The target is a ketosteroid isomerase-like protein from Flavobacterium, or possibly one domain of it. Its site is a surface of strands and adjoining loops, where hydrophobic side chains lie among polar and charged ones. An 85-residue minibinder meets it with its second and third helices and the loop between them.

Target sequence: MKNKMLKGIFLSMVSILFFACQPKKEEAVALDKEQIKNEIQAIENKMAEMFNDRTVKAEEYYAEDATSFSQNKPPLVGKNAIEKSIKDDLENFPKGYQIAFVVNEIFPSSDGIQVVEVGHYRVSDSTSTALYTGNYLAVFEKRDGKYVCIRDMSASDKNKNEEAEK

Starting binder: SERERQERQLERRMEYLERLIEKYRDLGGDPEDLETLEEGYDILRRAGEAYVEDDEGSDAVLQILRNNANSVIDWAEEIIQEAQQ

The two are predicted to dock like this:
Amino acid sequence: MKNKMLKGIFLSMVSILFFACQPKKEEAVALDKEQIKNEIQAIENKMAEMFNDRTVKAEEYYAEDATSFSQNKPPLVGKNAIEKSIKDDLENFPKGYQIAFVVNEIFPSSDGIQVVEVGHYRVSDSTSTALYTGNYLAVFEKRDGKYVCIRDMSASDKNKNEEAEK
Amino acid sequence: SERERQERQLERRMEYLERLIEKYRDLGGDPEDLETLEEGYDILRRAGEAYVEDDEGSDAVLQILRNNANSVIDWAEEIIQEAQQ
Repeated sequence: MKNKMLKGIFLSMVSILFFACQPKKEEAVALDKEQIKNEIQAIENKMAEMFNDRTVKAEEYYAEDATSFSQNKPPLVGKNAIEKSIKDDLENFPKGYQIAFVVNEIFPSSDGIQVVEVGHYRVSDSTSTALYTGNYLAVFEKRDGKYVCIRDMSASDKNKNEEAEK
Repeated sequence: SERERQERQLERRMEYLERLIEKYRDLGGDPEDLETLEEGYDILRRAGEAYVEDDEGSDAVLQILRNNANSVIDWAEEIIQEAQQ
């Protein structure tokens, strides 16, 4: 349960800062959550473009030490293993299929260095009919001024697409 | 409240995952798989804590966290079963 008293303490500190110092309070403490969400969505859009264009490119999405959890498979440890799996997925991504990654919410750390993203994915065919849907979470860490994924995991929406057992 | 009920459900899944990790460790499971299980637990714990800190977080996030916790649990159960054979 979130502590409401913490908000009151921060408001008191703001008054002190305005009188004592006059730095821009701000760049270390005041996060623009909407701007960060837009940055994360842009990163996810680039990942979707790789699948939708079926083009393997040098990618900065994953950190060297990333771990990726896929449902019903052993986790992938390290950027090389993850990128190999993505390349295999791209080779098997049917023509006419499209994927979208949609950010639902983000939870940035107070300094903005780490961002937890919670989102969902949708795979559709050439008629825009949803074939596969699911959800994911990812942890991004700002390294050298860029957010890179250090950990992610995903799960399908409860086997709806397995109903026919084929 | 409904949010509080769903938070307790996630907590129970997380507690179960923690017990599975302890069980795998006690069985002498593969050290790399054990470390990876612990990373999966840590991601979910950090995401859950970040969610709780946000008064405006949506209930859909709790369902997403539970779904992914269940995914890691399923893998943990699979490798435990393999270690027992």

All structures and binding outcomes here come from computation, not measurement. Each mutant is made from the reference, the best design so far, and compared with it. Swaps are always in the binder.

Should asparagine be put in place of Ser71, predicted recognition of the target stays about the same. On the third helix, serine only grazes the target's Gln71, Ser154 and Ala155. Asparagine rests against Gln71 and hydrogen-bonds to the Ser154 backbone, but the binder's Asn68 stops packing on Ser154, perhaps cancelling the benefit. The swap is not kept.

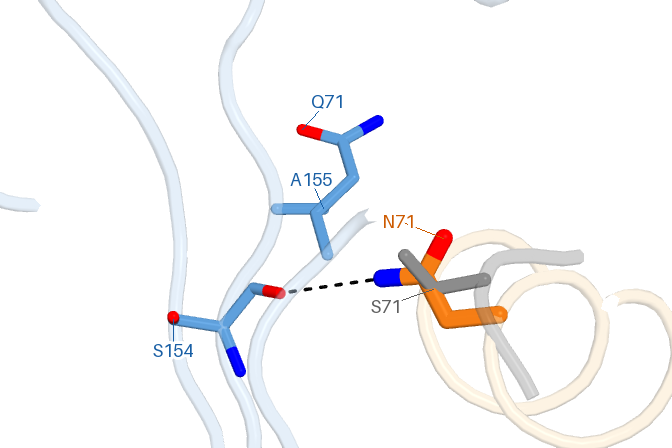
Asparagine in place of Ser71 near the target's Gln71, Ser154 and Ala155, with the old side chain gray, the new one orange and target residues blue. Each close-up shows one of several predicted models, with close polar atoms joined by dashes; some don't hold up in repeat predictions, and the text doesn't count them.

Adding histidines in place of Leu65 and Asn67 should make binding far weaker. Both original residues sit at the fringe of the interface, leucine brushing the target's Leu137 and asparagine its Asn135 and Ala155. The mutant has no reliable pose, and such faint contacts do not explain the loss. The starting design remains the reference.

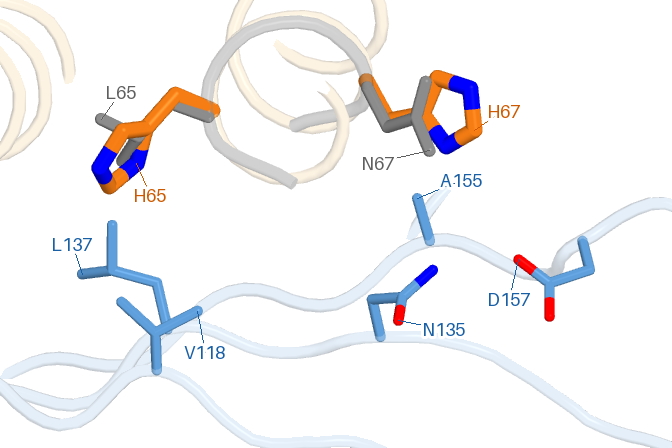
Histidines in place of Leu65 and Asn67, with the target's Asn135, Leu137 and Ala155.

With tryptophan in place of Thr36 and histidine in place of Val61, modelled binding deteriorates sharply. On the second helix, tryptophan extends threonine's contacts with the target's Phe69 and Pro75 to Thr67 and Val77. Histidine keeps valine's partners, Glu105 and Val118, and hydrogen-bonds to the glutamate. Yet the binder's Ser58 loses its backbone bond to Glu105, and its Asn68 no longer packs on Ser154. Either larger ring may disturb the fit, and neither is kept.

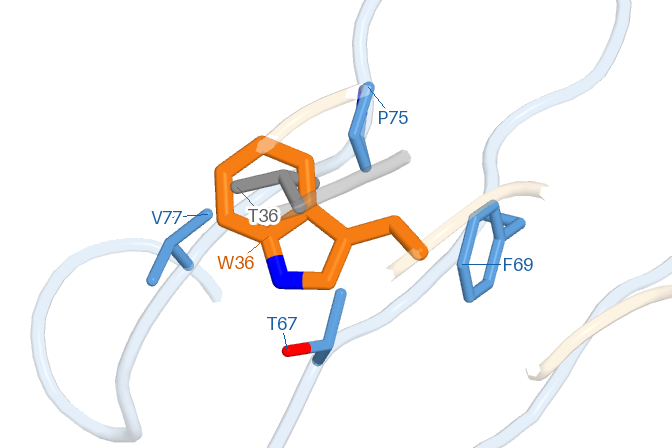
Tryptophan in place of Thr36, with the target's Thr67, Phe69, Pro75 and Val77.

The mutant with only arginine in place of Val61 shows a large loss in predicted affinity. A salt bridge with the target's Glu105 might seem attractive, but no dependable pose emerges. A long, charged side chain probably fits badly where compact valine lies against the target's Val118. Valine stays.

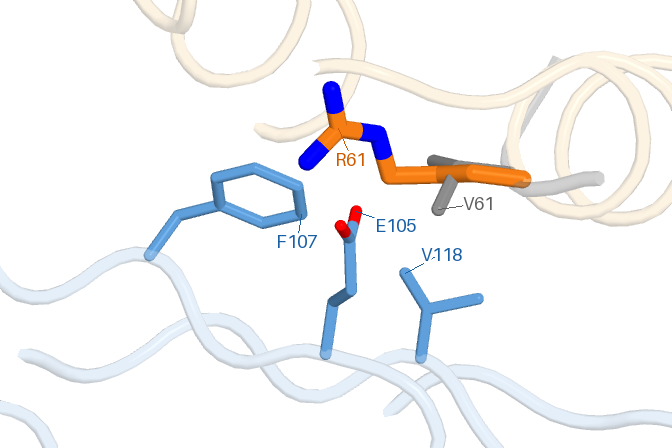
Arginine in place of Val61, overlaid on the reference pose beside the target's Glu105, Phe107 and Val118.

Assuming the binder acquires valine in place of Asn68, the complex is expected to be less stable. This third-helix asparagine hydrogen-bonds to the target's Asn135 and the Ser154 backbone. Valine packs on Tyr136, Leu137, Met153 and Ser154 but can make neither bond, and the binder shifts. Despite new contacts elsewhere, this short side chain seems to offer too little in exchange, and it is dropped.

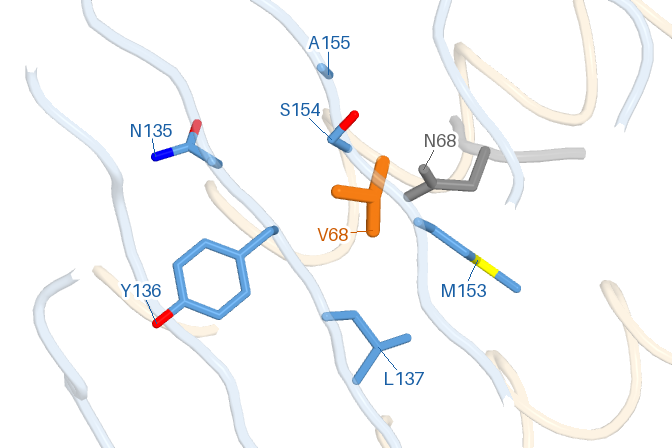
Valine in place of Asn68, with the target's Asn135, Tyr136, Leu137, Met153 and Ser154.

Should the binder take leucine in place of Ala50 and asparagine in place of Ser71, predicted recognition improves. On the second helix, alanine reaches only the target's Phe107, whereas leucine also covers Val116. The binder's Ala47 now meets Val116 too, and its Ser58 adds a second hydrogen bond to Glu105. Asn71 behaves as before, when alone it made little difference, so the gain probably comes from leucine burying more hydrophobic surface. This mutant becomes the reference.

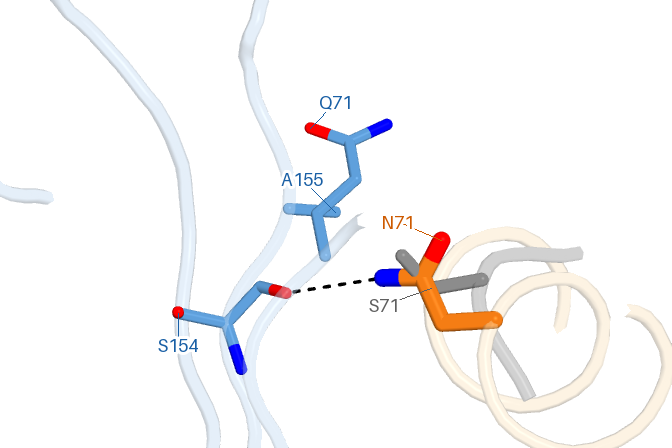
Asparagine in place of Ser71, with the target's Gln71, Ser154 and Ala155.

Adding methionine in place of Asn68 should make binding tighter. The hydrogen bond to the target's Ser154 backbone and the contact with Leu137 go, but methionine lies along Asn135, Tyr136, Met153, Ser154 and Ala155. Since valine fared poorly here, hydrophobicity alone is unlikely to be the reason. A long, flexible chain may fill the space well enough to repay the lost bond. The swap is carried forward.

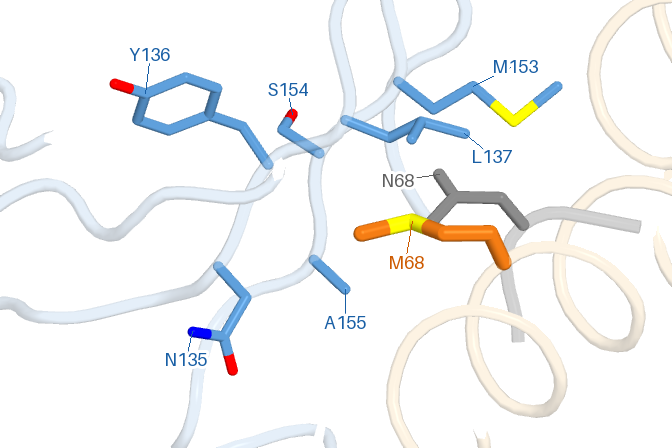
Methionine in place of Asn68, with the target's Asn135, Tyr136, Met153, Ser154 and Ala155.

With aspartate in place of Asn67 and phenylalanine in place of Trp75, computed binding deteriorates. Asparagine has no steady partner in the reference, and aspartate only skims the target's Ala155 and Lys160. Phenylalanine keeps tryptophan's contacts with the target's Pro74 and Pro75. The smaller ring or the added charge could be responsible, but the contacts do not settle it. Both are discarded.

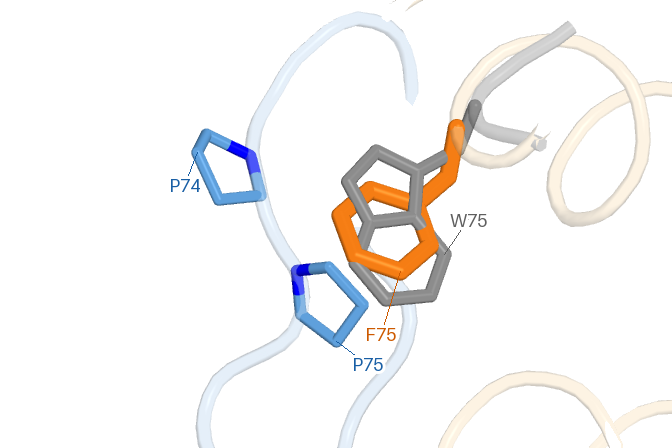
Phenylalanine in place of Trp75, beside the target's Pro74 and Pro75.

The mutant with glutamate in place of Arg46 and arginine in place of Leu50 shows a large loss in predicted affinity. Glutamate gives up the hydrogen bond from Arg46 to the target's Gln114. The new arginine bonds to Gln114 instead and still meets Phe107 and Ser109, but loses leucine's packing on Pro108 and Val116. The binder shifts, and its Ile43 and Ala47 lose hydrophobic contacts. Charge on this nonpolar patch is a plausible cause, though the swaps cannot be separated. The reference stands.

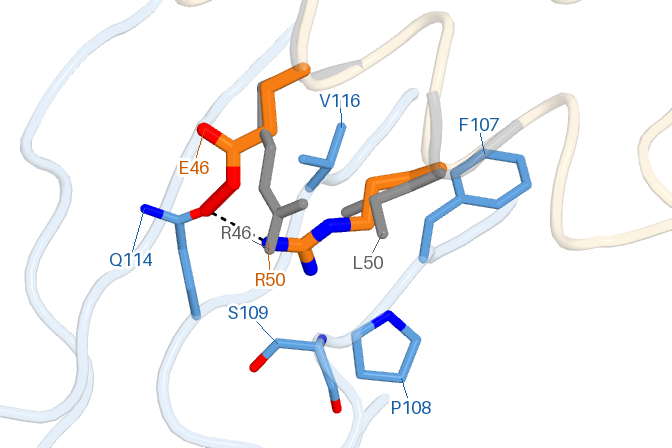
Glutamate in place of Arg46 and arginine in place of Leu50, with the earlier binder overlaid on the new pose near the target's Phe107, Gln114 and Val116.

Assuming phenylalanine in place of Val61 and glutamate in place of Arg66, the complex is expected to be less stable. Binder position 66 has no lasting contact in either form. Phenylalanine keeps the target's Phe107 and Val118 but trades Glu105 for Val116, and the pose moves, suggesting that the ring is too bulky. Neither swap is retained.

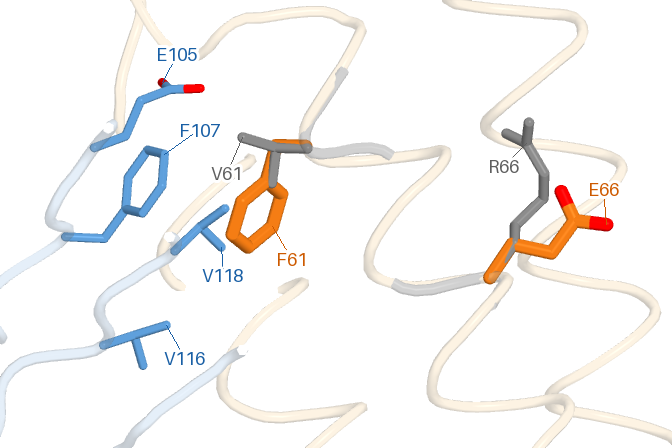
Phenylalanine in place of Val61 and glutamate in place of Arg66, with the earlier binder overlaid on the new pose near the target's Glu105, Phe107, Val116 and Val118.

Should alanine be put in place of Ser58, predicted recognition deteriorates greatly. This loop serine holds the target's Glu105 through both side-chain and backbone hydrogen bonds. Removing the hydroxyl costs both, the pose shifts, and even the binder's distant Glu39 loses its bond to the target's Thr67. Serine appears to anchor the loop and so position the helices. It stays.

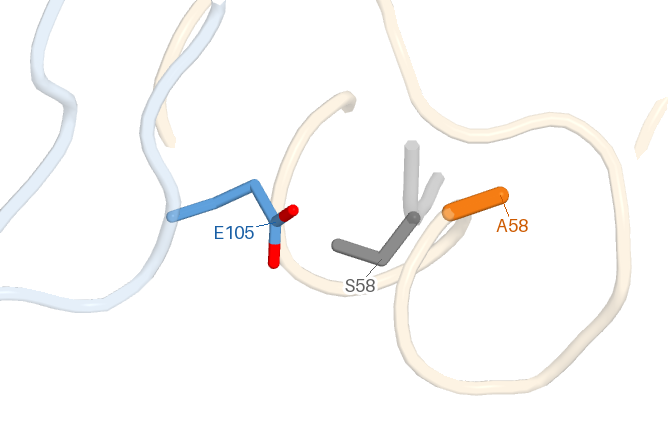
Alanine in place of Ser58, beside the target's Glu105.

Adding valine in place of Thr36 should make binding about the same. The two are similar in shape, and both rest on the target's Phe69 and Pro75, although the pose shifts. The threonine hydroxyl apparently contributes little. The reference is unchanged.

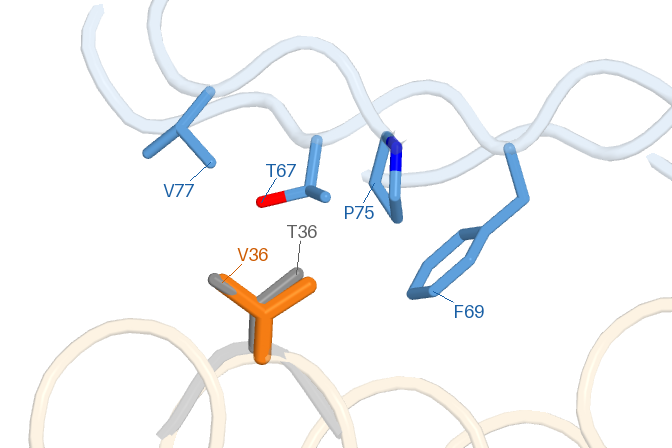
Valine in place of Thr36, with the target's Phe69 and Pro75.

With isoleucine in place of Glu39 and alanine in place of Ile43, modelled binding improves. At position 39 on the second helix, a salt bridge to the target's Arg151 and a hydrogen bond to Thr67 give way to packing on both and on Phe69. One turn along, alanine keeps Arg151 but relinquishes Val139 and Met153, while the binder's Val72 gains Phe69. Exposed salt bridges compete with water, so nonpolar packing may be worth more, and alanine may make room for it. Neither swap can be credited alone, and the pair enters the reference.

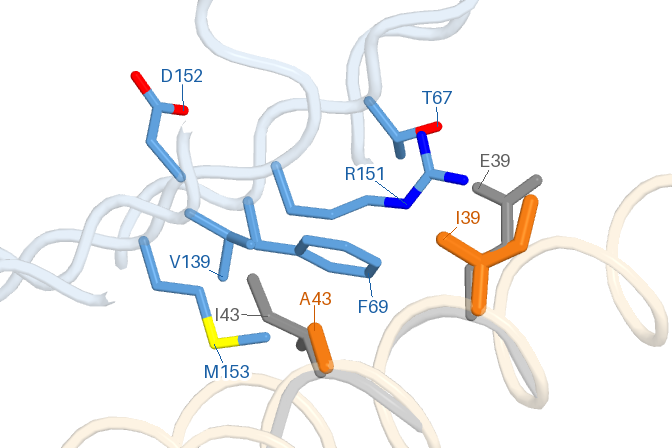
Isoleucine in place of Glu39 and alanine in place of Ile43, with the target's Thr67, Phe69, Val139, Arg151 and Met153.

The mutant with tryptophan in place of Leu44 and lysine in place of Val72 shows a large loss in predicted affinity. Leucine and valine converge from different helices on the target's Met153, with valine also touching Phe69. No trustworthy pose remains. Crowding by tryptophan or burial of lysine's charge could each spoil this cluster, and both are set aside.

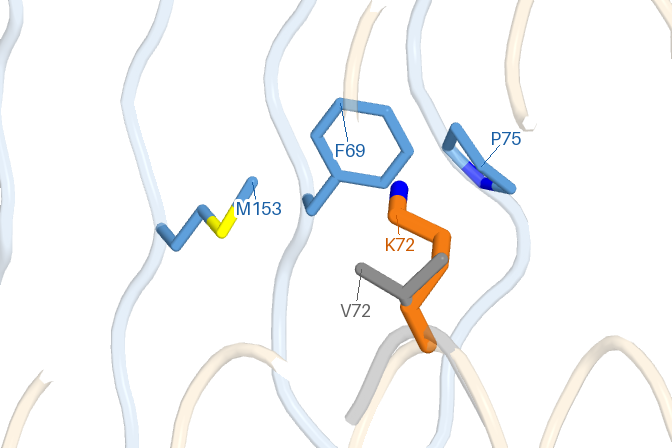
Lysine in place of Val72, overlaid on the reference pose near the target's Phe69, Pro75 and Met153.

Assuming leucine in place of Val61 and glycine in place of Asp74, the complex is expected to be less stable. Leucine keeps the target's Glu105, Phe107 and Val118, but the binder's Ala47 and Leu65 lose Leu137. Binder position 74 makes no steady contact either way, although glycine tends to weaken helices. Extra bulk or a looser helix could be at fault, and neither swap is kept.

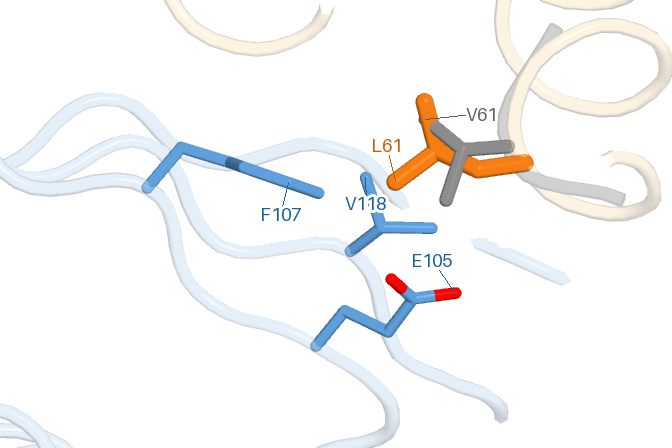
Leucine in place of Val61, with the target's Glu105, Phe107 and Val118.

The best design overall thus carries Ile39, Ala43, Leu50, Met68 and Asn71. It is predicted to bind far better than the starting design, with a confidently modelled interface.

Final binder: SERERQERQLERRMEYLERLIEKYRDLGGDPEDLETLEIGYDALRRAGELYVEDDEGSDAVLQILRNMANNVIDWAEEIIQEAQQ

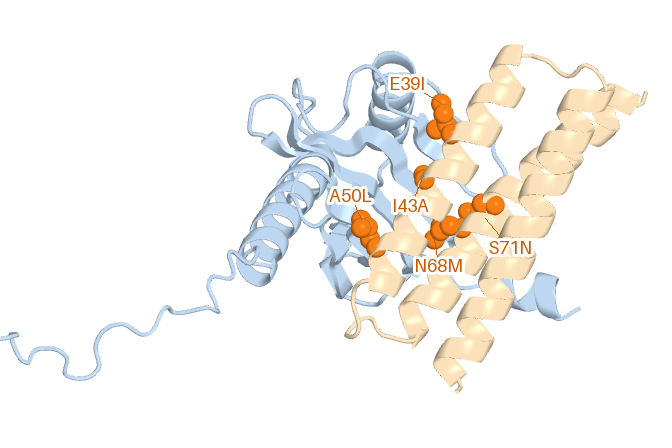
The final complex, with the target pale blue, the binder pale orange and side chains that differ from the start as orange spheres.

Against this target, the predictions favor well-fitted nonpolar packing around a polar anchor, the binder's Ser58 bonded to the target's Glu105. They favor leucine at binder position 50 over the target's Phe107 and Val116, flexible methionine at 68 along Met153 to Ala155, and isoleucine at 39 paired with alanine at 43 beside Arg151. Binder position 61 appears to need compact valine, since every mutant with something larger there fares worse, though only arginine is tested alone. Position 36 accepts threonine or valine, and 71 serine or asparagine.

The predictions argue against removing the Ser58 hydroxyl, or placing arginine at 61 or valine at 68. Less certainly, because the evidence comes from paired swaps, they discourage charge at 50 and 72, tryptophan at 36 and 44, and replacing the binder's Arg46 or Trp75.